# Designing a minibinder for a DUF1934 protein

The target is a DUF1934 domain-containing protein from Dolosicoccus paucivorans, or possibly one domain of it. Its binding site consists of strands and neighboring loops that present aromatic, aliphatic and polar side chains.

Target sequence: MKKDHLKIKTKQTIHYFNPTGYELHEEKVDATLIQLKTYTLLRYTNSKEQQISLKWYPNQNEIELKQPNGSFIFRPREITQTTYATPAGVWLLDVETQVVKWQNDDKRVHLTVNYTLSLHGEKLGKYEFTLQYEQ

Starting binder sequence: QERSFAELSDEQRKAAREAIRLAINYFIFRPDYTDQLEKKIKEVFKSLGFSGKTIKKLEKMPDAEWLFYAIVIFWEELKK

This is the structural model for those sequences.
Amino acid sequence: MKKDHLKIKTKQTIHYFNPTGYELHEEKVDATLIQLKTYTLLRYTNSKEQQISLKWYPNQNEIELKQPNGSFIFRPREITQTTYATPAGVWLLDVETQVVKWQNDDKRVHLTVNYTLSLHGEKLGKYEFTLQYEQ
Amino acid sequence: QERSFAELSDEQRKAAREAIRLAINYFIFRPDYTDQLEKKIKEVFKSLGFSGKTIKKLEKMPDAEWLFYAIVIFWEELKK
């Protein structure tokens, strides 16, 4: 087990469907990096004070992103389901993942996830999450 | 008296679906925007013909819970 503390930069891009809209959220935060045999784990608190846990499974090319209210599983060209908790109830979201790309270039790591979300068959939007850090 | 979903026009149903999609996106990605989201949902409720009295009842709820009530009220009816 290898444990490091470092800065990460995250970016969430959101393209709303009907009406068409666009948002981009960037932040730079402190994170704990833990490298295990079968996955790499990043833990951080985002600017909204949410505790986030992100796992990269290199053999499966899969990302697990845990948030306080739900966990997203990103598997390339697959649809997964997320139970997303709210104070008033639970939603079952369909997560369709187009791309999971983890690039390690010398001292820099760059993750890109492209996906769509749907609820009861209705598309909510198109999304891109990126995460990068230097070791 | 509250308006029923059966009385909504196609244009009103479209506006409600857009509001629900926006609300879900904001709840997931912008929890810090609950005040702005609340205002936008209130404007949609007014455009759909719901009374100010009903809207004021929803305003007394926590932001997350009143977002849920808006989604519950419109989602199942608007999927038809």
């Amino acid at each position: 087990m290898k444990k490091d503390h470092l800065k990460i930069k995250t970016k969430q891009t959101i393209h709303y469907f009907n009406p068409t809209g666009y948002e981009l959220h960037e932040e730079k935060v402190d994170a704990t990096l833990i490298q295990l045999k079968t996955y790499t784990l990043l833990r951080y608190t985002n600017s909204k004070e949410q505790q986030i846990s992100l796992k990269w499974y290199p053999n499966q090319n899969e990302i697990e992103l845990k948030q306080p209210n739900g966990s997203f599983i990103f598997r390339p060209r697959e649809i997964t389901q997320t139970t997303y908790a709210t104070p008033a109830g639970v939603w079952l979201l369909d997560v369709e993942t187009q791309v999971v790309k983890w690039q390690n270039d010398d001292k820099r790591v760059h993750l890109t996830v492209n996906y769509t979300l749907s609820l009861h068959g209705e598309k909510l939007g198109k999304y891109e999450f990126t995460l990068q850090y230097e070791q | 008296q509250e308006r029923s979903f059966a009385e909504l026009s196609d244009e009103q149903r479209k506006a409600a679906r857009e509001a629900i999609r926006l609300a879900i996106n904001y709840f997931i990605f912008r929890p810090d925007y609950t005040d702005q989201l609340e205002k936008k949902i209130k404007e949609v409720f007014k455009s759909l013909g719901f009374s100010g009295k009903t809207i004021k009842k929803l305003e007394k709820m926590p932001d997350a819970e009143w977002l849920f009530y808006a989604i519950v009220i419109f989602w199942e009816e608007l999927k038809k």

The 80-residue binder meets the site through helix 1, the following loop and helix 4. All structures and binding effects here are computed rather than measured, and may be mistaken. Each mutant is made from the running best and compared with it. Replacements are always in the binder, and target residues are labeled as such.

## V72N and K79H

In helix 4, V72 has no steady target contact, while K79 rests against target H120 and hydrogen-bonds to its backbone. The calculation favors the mutant, which becomes the running best. Binder N72 now hydrogen-bonds to target W91, and binder H79 to target E122. These polar pairings may explain the gain, though their contributions cannot be separated.

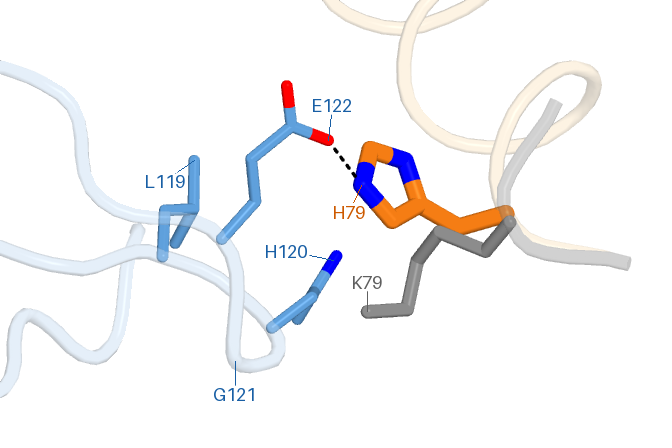
K79H near target H120 and E122, with the old side chain gray, the new one orange and target residues blue. In every panel, a dashed line is a polar contact in that particular model; the text goes by what most predictions agree on, which may be fewer bonds.

## R30N, P31Y and W75K

In the binder loop, R30 forms a salt bridge with target E23 and touches target H25, while P31 meets target K48. On helix 4, W75 covers target L119, H120 and E122. This mutant is disfavored and set aside. No reliable bound arrangement emerges, so losing the salt bridge or the broad indole surface is only a possible cause.

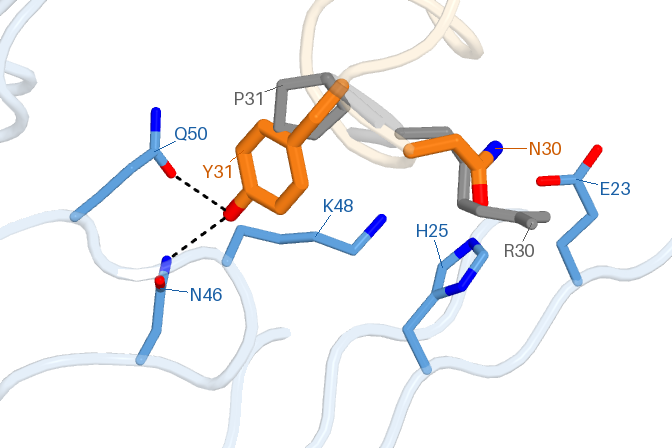
P31Y and R30N with target E23, H25 and K48.

## L22I and Y26K

On helix 1, L22 lies against target Y16, and Y26 hydrogen-bonds to target E23. The calculation is essentially indifferent, and the running best stands. Isoleucine preserves the tyrosine contact. Binder K26 gains a salt bridge to target E23 as binder R30 loses its own, so one ion pair may simply replace another.

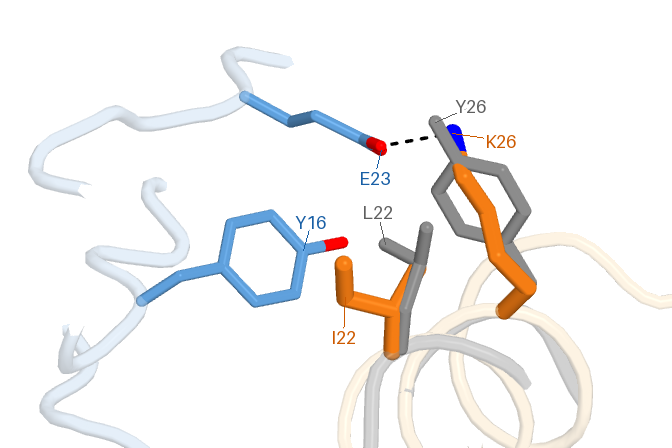
Y26K and L22I with target Y16 and E23.

## P31N and F68L

Binder P31 touches target K48, and F68, on helix 4, lies against target T86, A88 and W91. Neither favored nor disfavored, the pair is not kept. The asparagine only grazes the target. Leucine retains the ring's partners and adds target P87, suggesting that an aliphatic side chain can serve here.

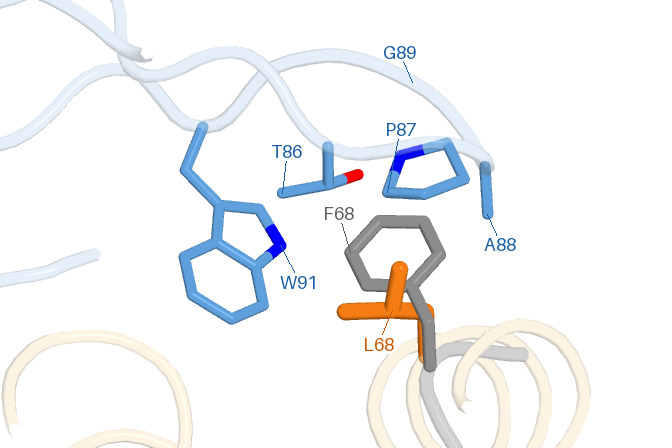
F68L with target T86, P87, A88 and W91.

## L22V and F29A

Both replacements shrink helix 1 side chains: L22 touches target Y16, and F29 reaches target Q12, I14, L117 and Y127. The calculation strongly disfavors the mutant and cannot place it with confidence. Alanine probably leaves the largely nonpolar strand surface uncovered, although the shorter valine may also contribute.

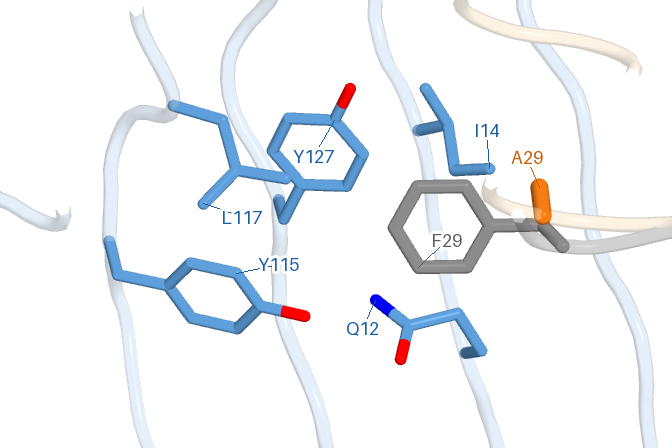
F29A with target Q12, I14, L117 and Y127.

## R21Q and W75L

On helix 1, R21 forms a salt bridge with target E122 and touches target L124. Binder W75 contacts target L119, H120 and E122, hydrogen-bonding to the histidine. The mutant is favored, and both replacements enter the running best.

Glutamine gives up the salt bridge but lies against target Y16 and L124 and hydrogen-bonds to the backbone of target F17. Leucine keeps the tryptophan's neighbors, and binder E18 regains contact with target N18 and P19. A better fit along this target loop may outweigh the lost ion pair.

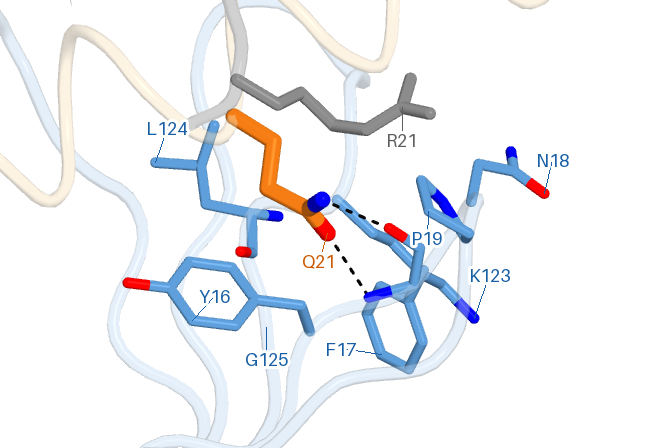
R21Q with target Y16, F17 and L124.

## I24L, R30V and I71Y

I24, on helix 1, sits against target W91, L119 and L124, and I71, on helix 4, touches the same tryptophan. Binder R30 has no steady partner at this stage. Strongly disfavored by the calculation, the mutant yields no dependable complex. A reshaped side chain and a bulky tyrosine might crowd target W91, but the loop replacement could also matter.

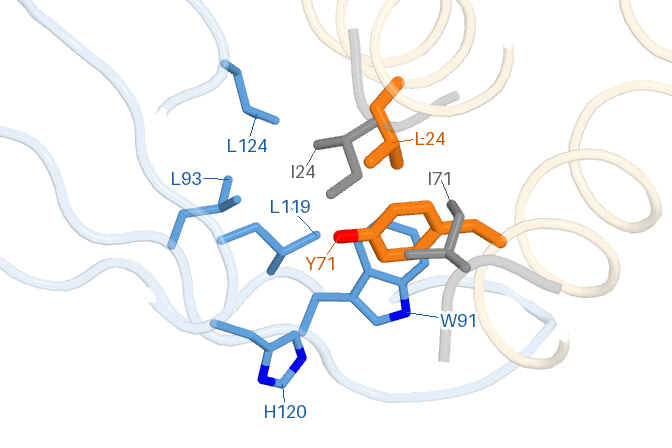
I24L and I71Y with target W91, L119 and L124.

## I28L and R30L

Near the end of helix 1, I28 contacts target Y84, while binder R30 lacks a consistent contact. The calculation disfavors this pair. Binder L28 reaches target Y84 and L93, and binder L30 meets target H25. These added contacts do not explain the setback.

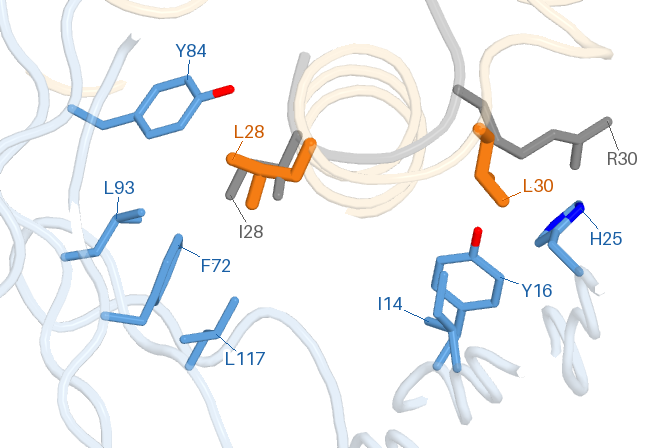
I28L and R30L with target H25, Y84 and L93.

## N25L and F68S

On helix 1, N25 nestles against target Y16 and Y127, hydrogen-bonding to the latter and to the backbone of target L124. Binder F68 covers target T86, A88, G89 and W91. The mutant is strongly disfavored, and its placement is uncertain. Leucine cannot reproduce the amide's hydrogen bonds, and serine offers little nonpolar surface, so either loss could be responsible.

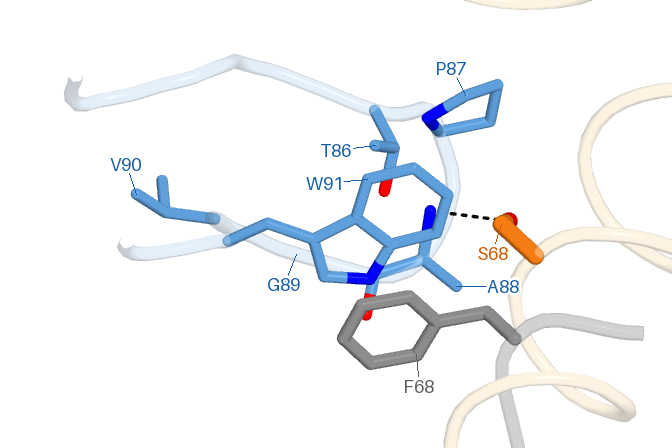
F68S with target T86, A88, G89 and W91.

## F29T, D32K and L75M

Binder F29 contacts target Q12, I14 and Y127; binder D32, in the loop, brushes target K48; and binder L75 meets target L119, H120 and E122. The calculation strongly disfavors the combination and finds no convincing arrangement. As with F29A, removing the ring is a plausible cause, though the new lysine might also repel target K48.

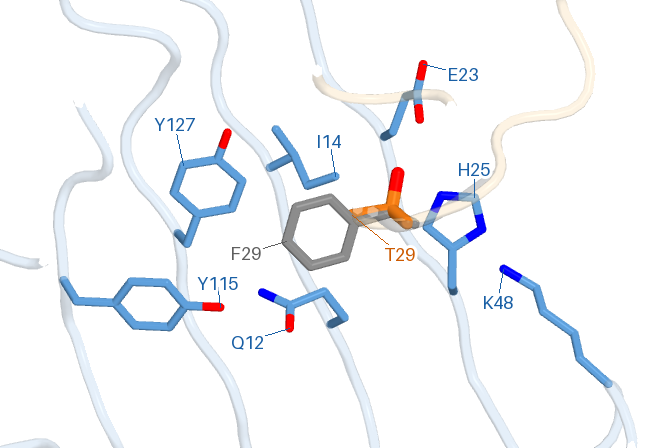
F29T with target Q12, I14 and Y127.

## L22E and L75H

Binder L22 leans on target Y16, and binder L75 on target L119, H120 and E122. This mutant is strongly disfavored, leaving no trustworthy contacts to inspect. Both replacements put polar groups where leucine provides nonpolar contact, and the cost of stripping water from them may go unrepaid.

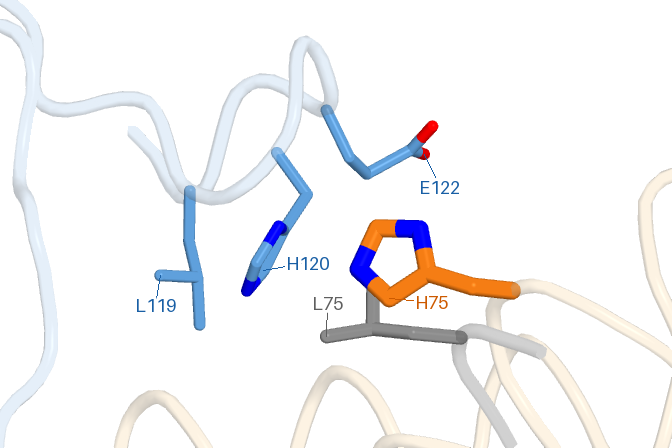
L75H with target L119, H120 and E122.

## E18K, F27V and R30F

On helix 1, E18 touches target N18 and P19. Binder F27 lies against target T86 and W91, with its backbone hydrogen-bonded to target Y84, and binder R30 has no steady partner. The calculation disfavors the mutant. The lysine keeps only target P19, and the valine only target W91. The new phenylalanine reaches target I14 and H25, apparently without offsetting those losses.

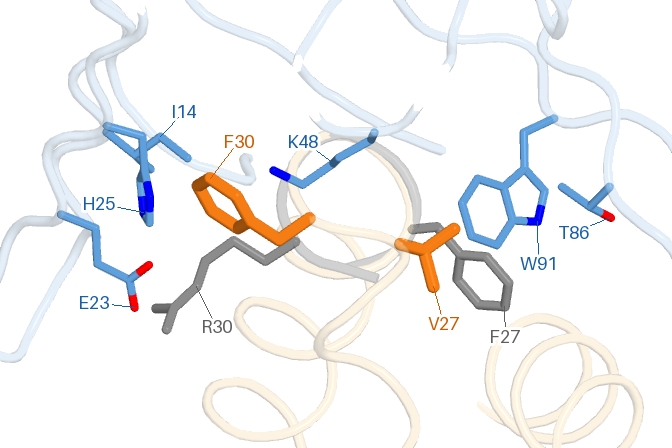
R30F and F27V with target I14, H25, T86 and W91.

## N25Q and I71S

Binder N25 hydrogen-bonds to target Y127 and the backbone of target L124, while binder I71 touches target W91. The pair is strongly disfavored. Yet glutamine keeps both bonds, and serine adds one to target W91.

Nearby interactions shift: binder Q21 trades target Y16 and F17 for target E122, and the backbone of binder F27 loses its bond to target Y84. The longer amide may displace helix 1, or serine may cover the tryptophan less well.

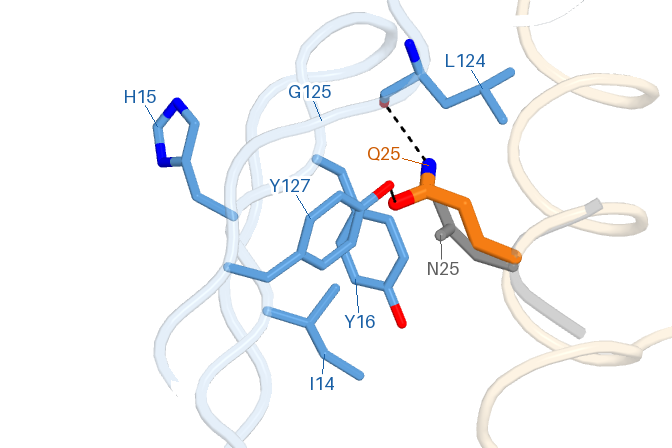
N25Q with target Y16, L124 and Y127.

## I28Y and L75M

Binder I28 rests on target Y84, and binder L75 against target L119, H120 and E122. The calculation strongly disfavors this mutant, whose bound position remains unresolved. Tyrosine may be too large for position 28. However, L75M also appears in an earlier strongly disfavored mutant and cannot be cleared.

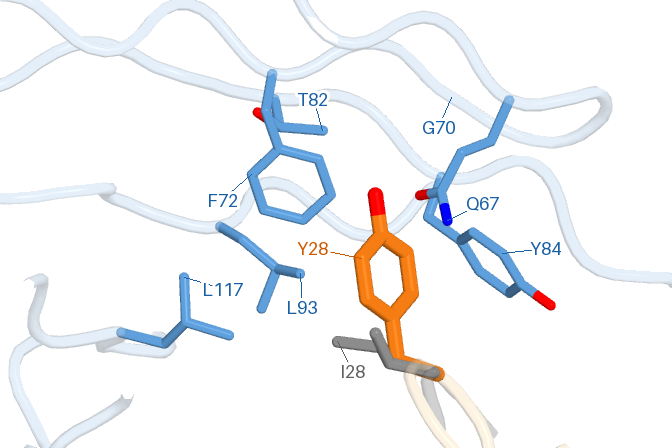
I28Y with target Y84, L93 and L117.

## I24A, P31L and P62D

Binder I24 contacts target W91, L119 and L124. Of the binder's loop prolines, P31 grazes target K48 and P62 has no steady target contact. Strongly favored by the calculation, the mutant becomes the running best.

Alanine still touches target W91 and L124, the new leucine reaches target H25, and the aspartate finds no steady partner. Binder I28 gains contact with target W91 and now engages target Y84 through a backbone hydrogen bond. A smaller residue at 24 may let helix 1 settle more closely, while removing a proline may free the adjoining loop. No replacement can be credited alone.

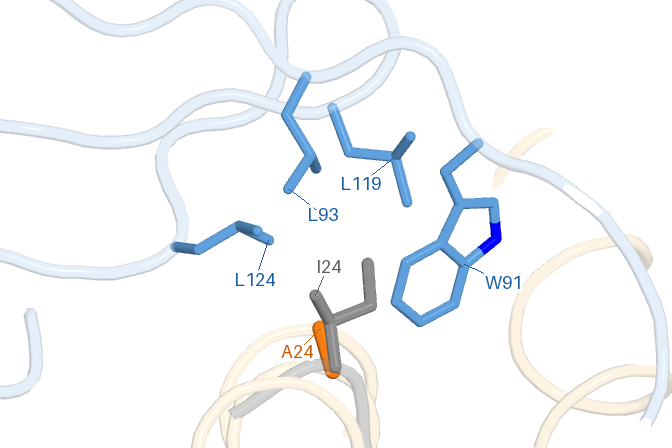
I24A with target W91, L119 and L124.

## I28L and E65T

Binder I28 now touches target W91, L93 and L117, while E65, on helix 4, skims target A88. The calculation shows no clear preference, so neither replacement is kept. Leucine preserves the backbone hydrogen bond and exchanges contact with target L93 for target Y84, apparently an even trade. Threonine remains as peripheral as the glutamate.

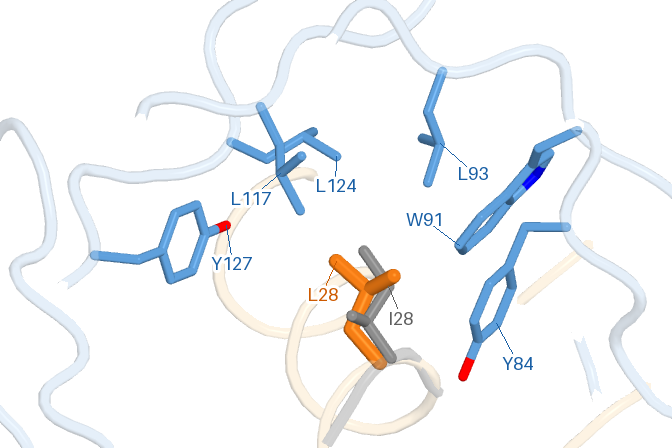
I28L with target Y84, W91, L93 and L117.

## I28L and K56E

The replacement of binder I28, which contacts target W91, L93 and L117, is here paired with one at K56, a helix 3 residue without steady target contact. The outcome is essentially unchanged, and the running best stays. Leucine makes the same trade, and glutamate finds no lasting partner. This tolerance hints that R30L accounts for the earlier setback with I28L, although the surrounding sequence differs.

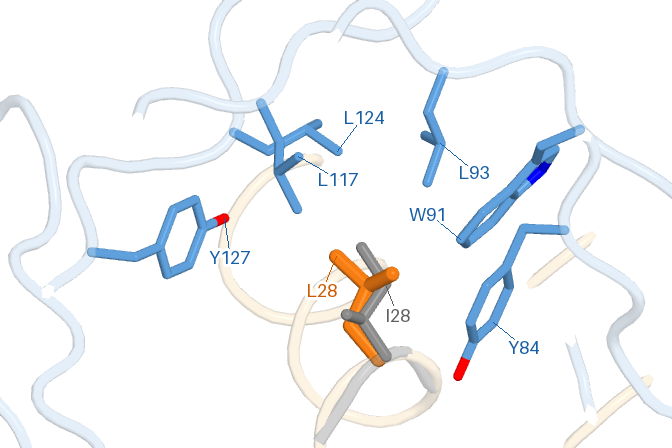
I28L amid target Y84, W91, L93 and L117.

## The resulting design and its interface

The best design overall carries R21Q, I24A, P31L, P62D, V72N, W75L and K79H. The calculation strongly favors it over the start and predicts its interface with confidence.

Final binder sequence: QERSFAELSDEQRKAAREAIQLAANYFIFRLDYTDQLEKKIKEVFKSLGFSGKTIKKLEKMDDAEWLFYAINIFLEELHK

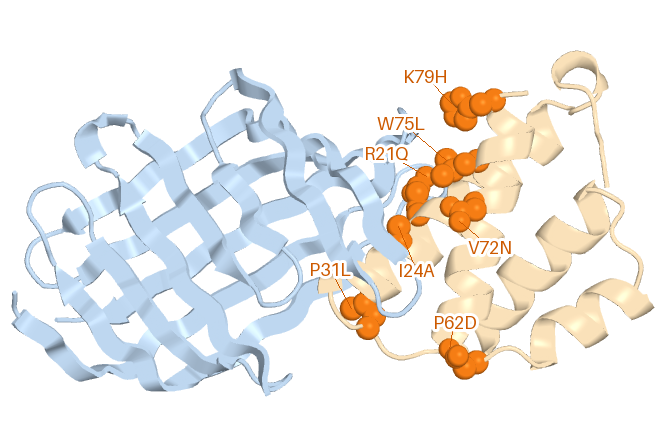
The final complex, with the target pale blue, the binder pale orange and side chains that differ from the start as orange spheres.

The predictions favor a binder that covers the nonpolar surface around target W91 and Y127 without crowding it. Because replacements come in groups, the preference at each position is an inference. On binder helix 1, the favored pattern is leucine or isoleucine at 22 and 28, a small residue at 24, and phenylalanine at 27 and 29. Binder Q21 and N25 supply amides that hydrogen-bond to the target backbone.

In the binder loop, leucine at 31 suits target H25. Arginine at 30 appears worth keeping: it ultimately engages target K48, Q50 and N69, and every mutant replacing it is disfavored. On helix 4, the predictions favor phenylalanine or leucine at 68, isoleucine at 71 and leucine at 75, with histidine at 79 as a hydrogen-bond partner for target E122.

They argue against shrinking the binder's rings at 27 and 29, placing tyrosine at 28 or 71, lengthening or removing the amide at 25, and putting small polar or charged groups at 22, 68, 71 or 75.